Shikimate kinase presents a mixed surface at this site: hydrophobic side chains lie among charged residues and glycine-containing loops. A binder has to cover the greasy parts while finding partners for the polar groups it buries. Here the starting point is a helical minibinder of 75 residues.

Target sequence: MLTKIVLIGPPGAGKSSVGRALSKELSMPFIDSDSEVEKIAGKKISEIFVDDGEQIFRKMEVDVVSKLLTDFSGVIALGGGAPITVETQHKLESCDFPIVFIDVSISQAANRVGFNKDRPLLLINPRQQWLNLMNDRRPIYERLATEIVSSDNKKPAEVAKIISEKLKSKL

Starting binder: MSKVLKRVDSLMKIFEKYGASSKVLKKTLKEFKKFLEENKDNDSITEEEKVATFLIIFQKYLGNPDLFFKLLSKI

In silico complex, binder last:
Amino acid sequence: MLTKIVLIGPPGAGKSSVGRALSKELSMPFIDSDSEVEKIAGKKISEIFVDDGEQIFRKMEVDVVSKLLTDFSGVIALGGGAPITVETQHKLESCDFPIVFIDVSISQAANRVGFNKDRPLLLINPRQQWLNLMNDRRPIYERLATEIVSSDNKKPAEVAKIISEKLKSKL
Amino acid sequence: MSKVLKRVDSLMKIFEKYGASSKVLKKTLKEFKKFLEENKDNDSITEEEKVATFLIIFQKYLGNPDLFFKLLSKI
């Protein structure tokens, strides 16, 4: 019986958009772990970072994700860095619900983020920054995932339908 | 200069709408204005390079790469 689905993936993959579409497709509630961290903290993640630092944010994130993995029945979109935290990796490795890695190519991520279109963006080299982030994270995303689905050239509803079909075929 | 500040203001409004706190944006703008003052006589720095410097400073104060790329996607 399918009660929980976890979505992981890099920035530009569309995890929240896909998660909302999947929630509708499967008639399951949706939650975004970043939004939940902000709700509990009473402030934006960007403010947590500047006030308290990354370590405090990651501790809050681990606590939020742990509660969602235990108590929430539905579609959970994890912040891109959440699965990278070792404690969260261990929790995800020990679970038996689907973990879907929503993958995206550099060319599609670049189009969605607009890396190619603005001269100031080109000067900060966001394409290489994204590649570096993804090179560090991809082995972890692939190891944790029970399913991998590409979002390349697909609308969120199309990705959600593919996920739904893959998960139903395994029931 | 006024073109740069107008462009930076537009970026800040988008960033605030999609998740950057006012505190991060204020710190970014303060350091960016210091950069502009320190370089006011340097005609070799293009408008594009000045806006890129704003983005570099913003990225530093934001600290979160996932949020940074999310915010870039909204421009």

All structures and outcomes below are model predictions, and none is an experimental measurement. Each step mutates the incumbent, the best design so far, and is compared with it.

## Step 1: Glu48 to Asp

Binder Glu48, in helix 3, lies against target Arg119 and forms a salt bridge with it. Glu48 to Asp gives a better predicted binder and becomes the incumbent. Asp keeps the bridge and also touches target Pro120. The shorter side chain may hold the same charge in a snugger position.

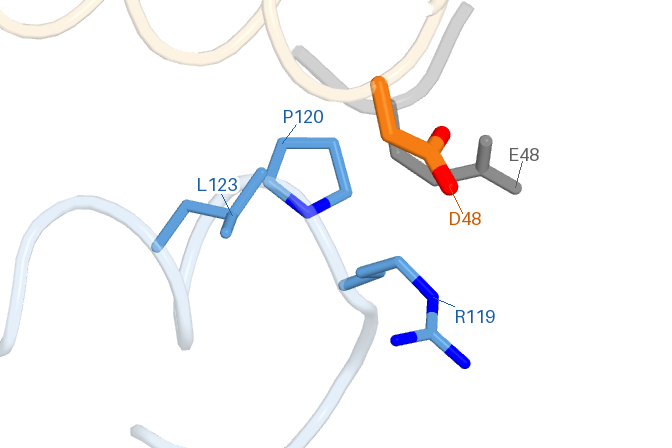
Glu48 to Asp beside target Arg119, Pro120 and Leu123, with the old side chain gray, the new one orange and target residues blue. These views use one predicted model apiece and draw its polar contacts as dashes; the text goes by what most predictions agree on, which may be fewer bonds.

## Step 2: Glu49 to Phe

Binder Glu49, also in helix 3, only grazes target Leu123. In predicted binding, Glu49 to Phe is neither a gain nor a loss, so Glu stays. The ring likewise just brushes Leu123, while binder Phe69 loses contact with target Val113. This position seems too peripheral for a hydrophobic group to bury much surface.

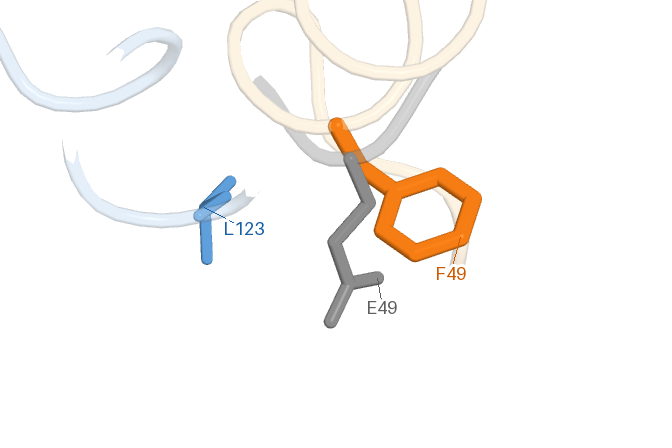
Glu49 to Phe near target Leu123.

## Step 3: Phe68 to Trp

Binder Phe68, in helix 4, rests on target Ile124. In silico, the Trp variant's affinity improves over the incumbent, and the mutation is carried forward. Trp keeps the Ile124 contact and adds a hydrogen bond to target Gln129, although binder Phe69 slips off target Val113. The indole probably suits this spot because it combines a hydrophobic face with an NH donor.

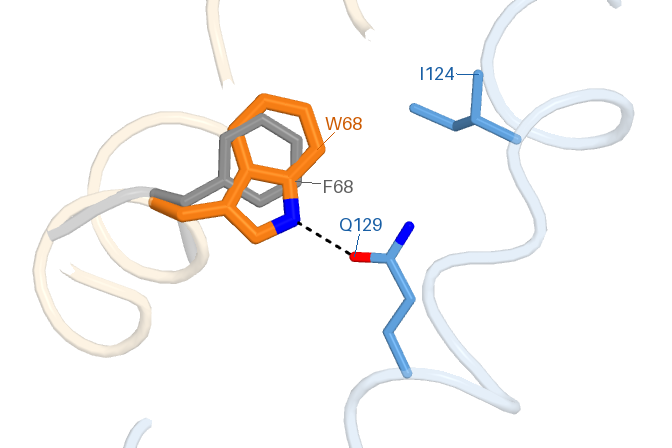
Phe68 to Trp with target Ile124 and Gln129.

## Step 4: Ser21 to His

Binder Ser21, in the loop before helix 2, makes a backbone hydrogen bond to target Ser46 and touches Glu47. With Ser21 to His, modelled binding drops sharply, and Ser is retained. The variant has no reliable docked arrangement, so its contacts cannot be read. A ring may be too bulky where the backbones approach so closely.

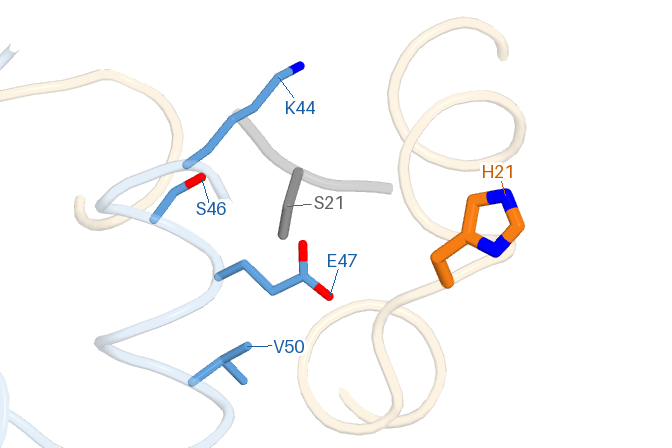
Ser21 to His, overlaid on the incumbent's pose, near target Lys44, Ser46, Glu47 and Val50.

## Step 5: Trp68 to Lys

Binder Trp68 covers target Ile124 and hydrogen-bonds to Gln129. Trp68 to Lys is a large predicted regression, and Trp stays. Lys still bonds to Gln129 but leaves Ile124, and the binder shifts. New contacts form with target Pro11, Val50 and Leu123, but binder Glu16, Gly19 and Ser21 lose their backbone hydrogen bonds to target Lys44 and Ser46. A donor alone appears insufficient: the aromatic surface shared by Phe and Trp likely helps seat the binder.

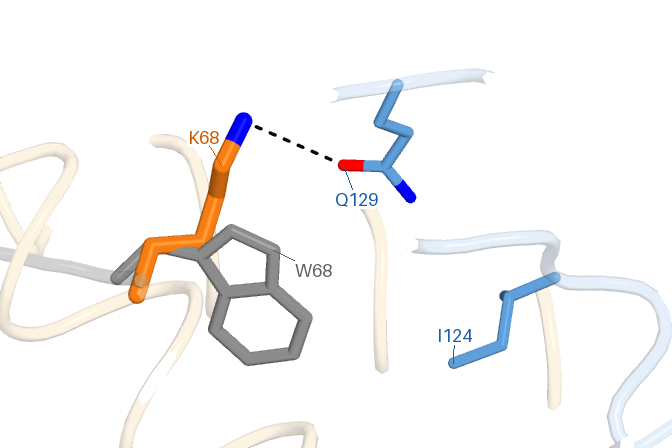
Trp68 to Lys with target Ile124 and Gln129.

## Step 6: Asp66 to Asn

Binder Asp66, in helix 4, sits against target Gly80, hydrogen-bonds to the Gly81 backbone and forms a salt bridge with Arg137. Asp66 to Asn makes a far worse predicted binder and is discarded. No dependable pose emerges. Asn is nearly the same size but neutral, which suggests that the negative charge is what this pocket needs.

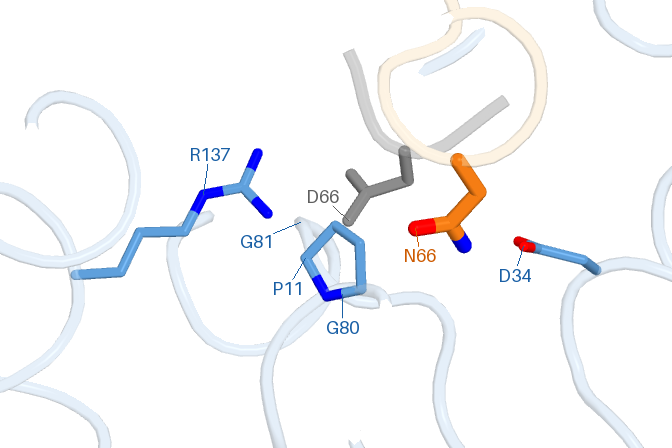
Asp66 to Asn among target Pro11, Asp34, Gly80, Gly81 and Arg137.

## Step 7: Leu55 to Lys and Asp66 to Ser

Binder Leu55, in helix 3, touches target Ile124, while Asp66 engages target Gly80, Gly81 and Arg137. In computed binding, the pair is a long way behind the incumbent, and neither mutation is kept. Again the binding position is uncertain. Losing the carboxylate could be enough, given step 6. A charge beside Ile124 may also cost something, but the effects cannot be separated.

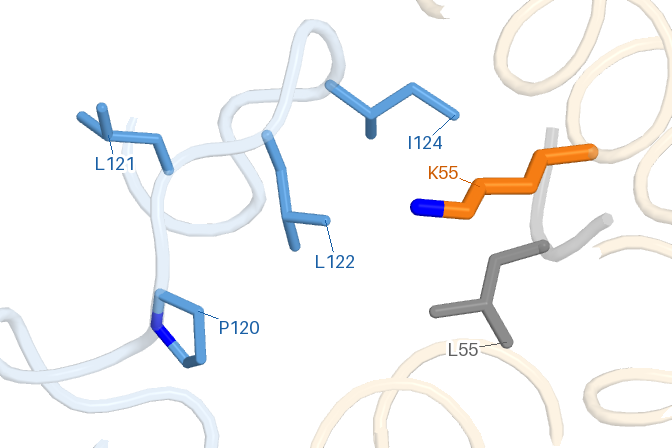
Leu55 to Lys near target Pro120, Leu121, Leu122 and Ile124.

## Step 8: Asn64 to Asp

Binder Asn64, in the loop before helix 4, leans on target Phe49. The Asp variant's predicted affinity is on par with the incumbent, which stands. Asp makes the same contact and gains no salt bridge, so shape may matter more than charge here.

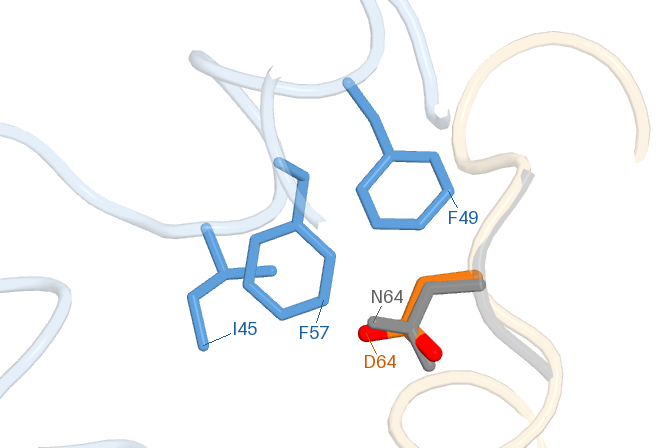
Asn64 to Asp near target Ile45, Phe49 and Phe57.

## Step 9: Val51 to Ile and Leu55 to Phe

In helix 3, binder Val51 touches target Pro120, and Leu55 touches Ile124. With both mutations, modelled binding rises, and the pair joins the incumbent. Ile51 stays on Pro120, while Phe55 spans Pro120, Leu121 and Ile124.

Elsewhere, binder Arg7 gains a salt bridge to target Asp118, Trp68 reaches Leu121, and Phe69 regains Val113. Binder Ala52 and Phe69 give up target Pro120 and Pro126, respectively. Fuller coverage of the hydrophobic patch is a plausible reason for the gain, though neither mutation can be credited alone.

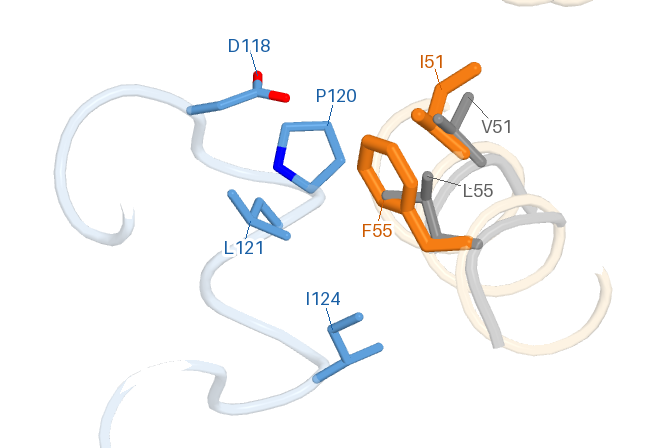
Leu55 to Phe and Val51 to Ile with target Asp118, Pro120, Leu121 and Ile124.

## Step 10: Ile75 to Leu

Binder Ile75, the C-terminal residue, has no persistent target contact in the incumbent. Ile75 to Leu is a predicted regression, so Ile remains. Leu only skims target Lys117 and Leu121, and these contacts do not explain the decline.

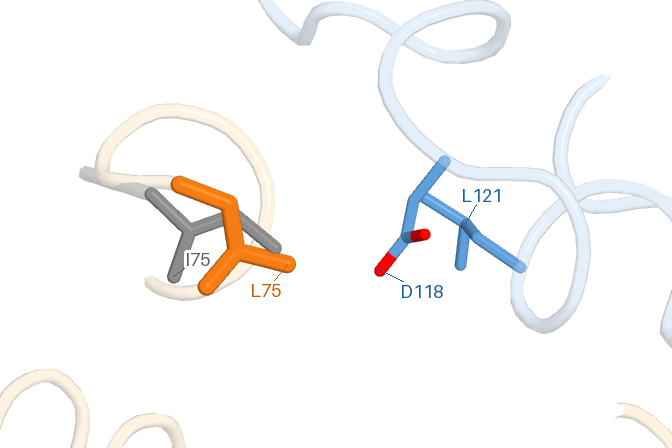
Ile75 to Leu near target Asp118 and Leu121.

## Step 11: Leu72 to Met

Binder Leu72, in helix 4, nestles against target Val113 and Leu121. Leu72 to Met yields a much worse predicted binder and is dropped. Met holds Leu121 but loses Val113, and a salt bridge gained between binder Lys23 and target Glu47 does not compensate. Branched Leu probably fills this space better than the flexible, linear Met.

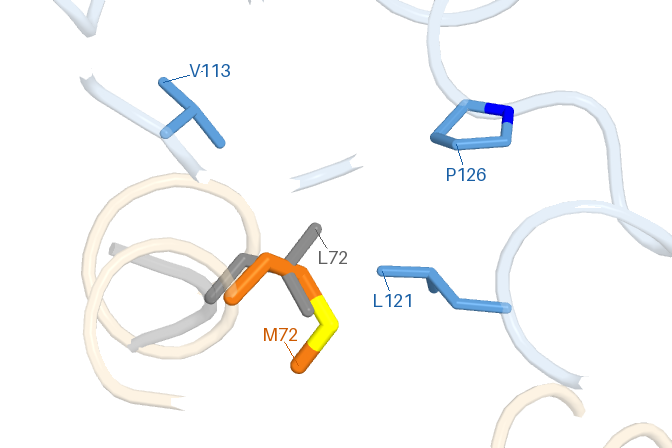
Leu72 to Met with target Val113, Leu121 and Pro126.

## Step 12: Ser21 to Asn

Binder Ser21 contacts target Glu47 and makes its backbone hydrogen bond to Ser46. In predicted binding, Ser21 to Asn is a major setback, and Ser stays. Asn preserves both interactions and also presses against Ser46. However, binder Arg7, Glu16 and Phe69 lose their links to target Asp118, Lys44 and Val113, respectively. Together with His, this suggests that a larger residue here disturbs the wider fit.

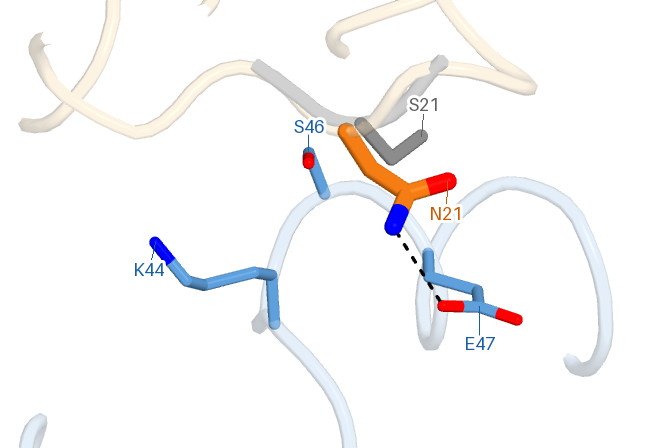
Ser21 to Asn beside target Lys44, Ser46 and Glu47.

## Step 13: Ala20 to Gln

Binder Ala20, in the same loop, lightly brushes target Lys44 and Ser46. In silico, the Gln variant's affinity falls far below the incumbent's, and Ala is kept. Gln hydrogen-bonds to Ser46, but the backbone bonds from binder Glu16 and Gly19 disappear, as does the Arg7 salt bridge. The longer side chain seems to win its bond by displacing the loop.

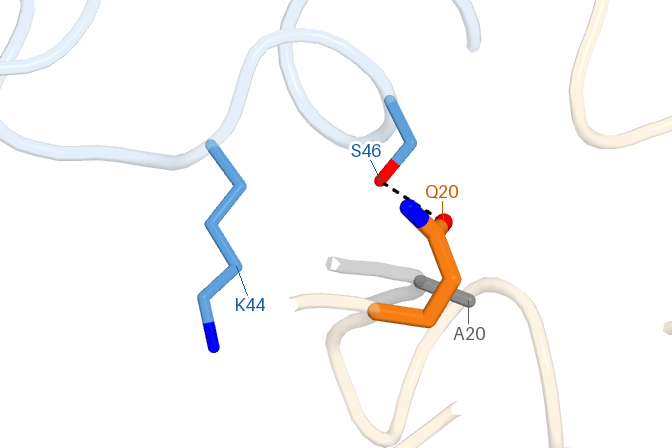
Ala20 to Gln beside target Lys44 and Ser46.

## Step 14: Ala52 to Gly

Binder Ala52, in helix 3, sets its methyl group against target Leu123. With Ala52 to Gly, modelled binding drops, so the incumbent is unchanged. Gly loses Leu123 and makes only faint contact with Pro120 and Ile124, while binder Trp68 leaves target Leu121. Removing the methyl likely loosens the packing and may destabilize the helix.

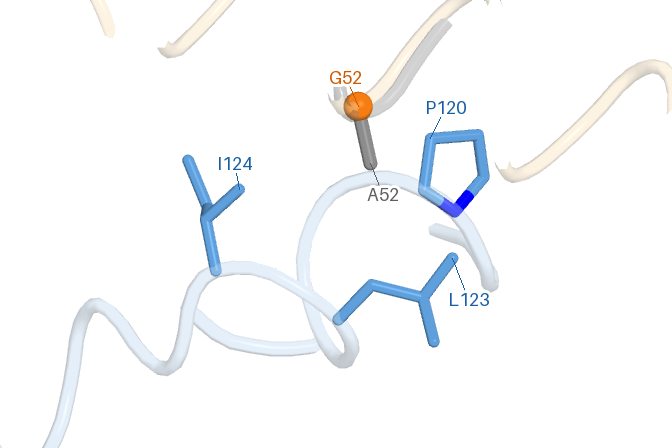
Ala52 to Gly near target Pro120, Leu123 and Ile124.

## Step 15: Lys23 to Ala and Gln59 to Phe

Binder Lys23, in helix 2, lies along target Val50 and Asp51 and forms a salt bridge with the latter. Binder Gln59, in helix 3, hydrogen-bonds to target Gln129. The double mutation is a large predicted regression and is not adopted. Neither new residue keeps a lasting target contact, and binder Phe69 loses target Val113. The missing polar interactions are a likely cause, but their individual shares are unknown.

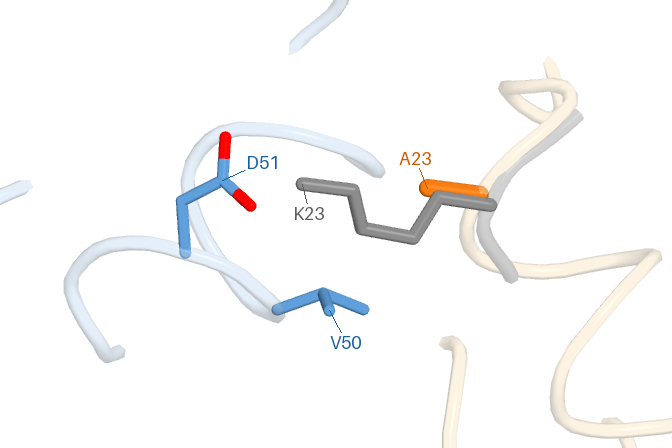
Lys23 to Ala near target Val50 and Asp51.

## What the target wants

The best design is the incumbent from step 9, carrying Glu48 to Asp, Val51 to Ile, Leu55 to Phe and Phe68 to Trp. It is predicted to bind far better than the start, with a confidently modelled interface.

Final binder: MSKVLKRVDSLMKIFEKYGASSKVLKKTLKEFKKFLEENKDNDSITEDEKIATFFIIFQKYLGNPDLWFKLLSKI

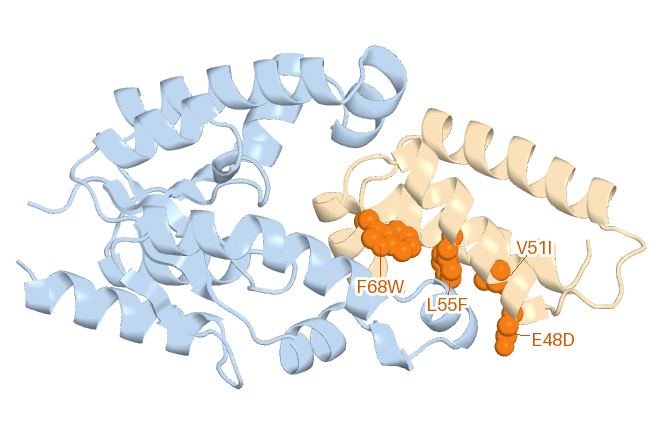
The whole final complex, with the target pale blue, the binder pale orange and side chains that differ from the start as orange spheres.

The predictions favor close hydrophobic coverage of target Pro120, Leu121, Leu123 and Ile124, supplied by binder Ile51, Ala52, Phe55, Ile56 and Trp68. Position 68 does best with an aromatic that can also hydrogen-bond to target Gln129. Binder Leu72 is preferred over Met against target Val113 and Leu121. Binder Phe69, never mutated, sits among target Pro11, Val113, Phe115, Gln129, Trp130 and Leu133.

Among polar groups, the predictions favor Asp at binder position 66, facing target Gly81 and Arg137, and Asp over Glu at 48, facing Arg119. Binder Lys23 and Gln59 are worth keeping, though they are only tested together. Small residues at binder positions 20 and 21 appear to preserve the backbone bonds to target Lys44 and Ser46.

The predictions argue against enlarging those loop residues, neutralizing Asp66, putting Lys at 68, removing the Ala52 methyl or, for unclear reasons, changing Ile75 to Leu. Binder positions 49 and 64 tolerate the substitutions tried, without predicted benefit.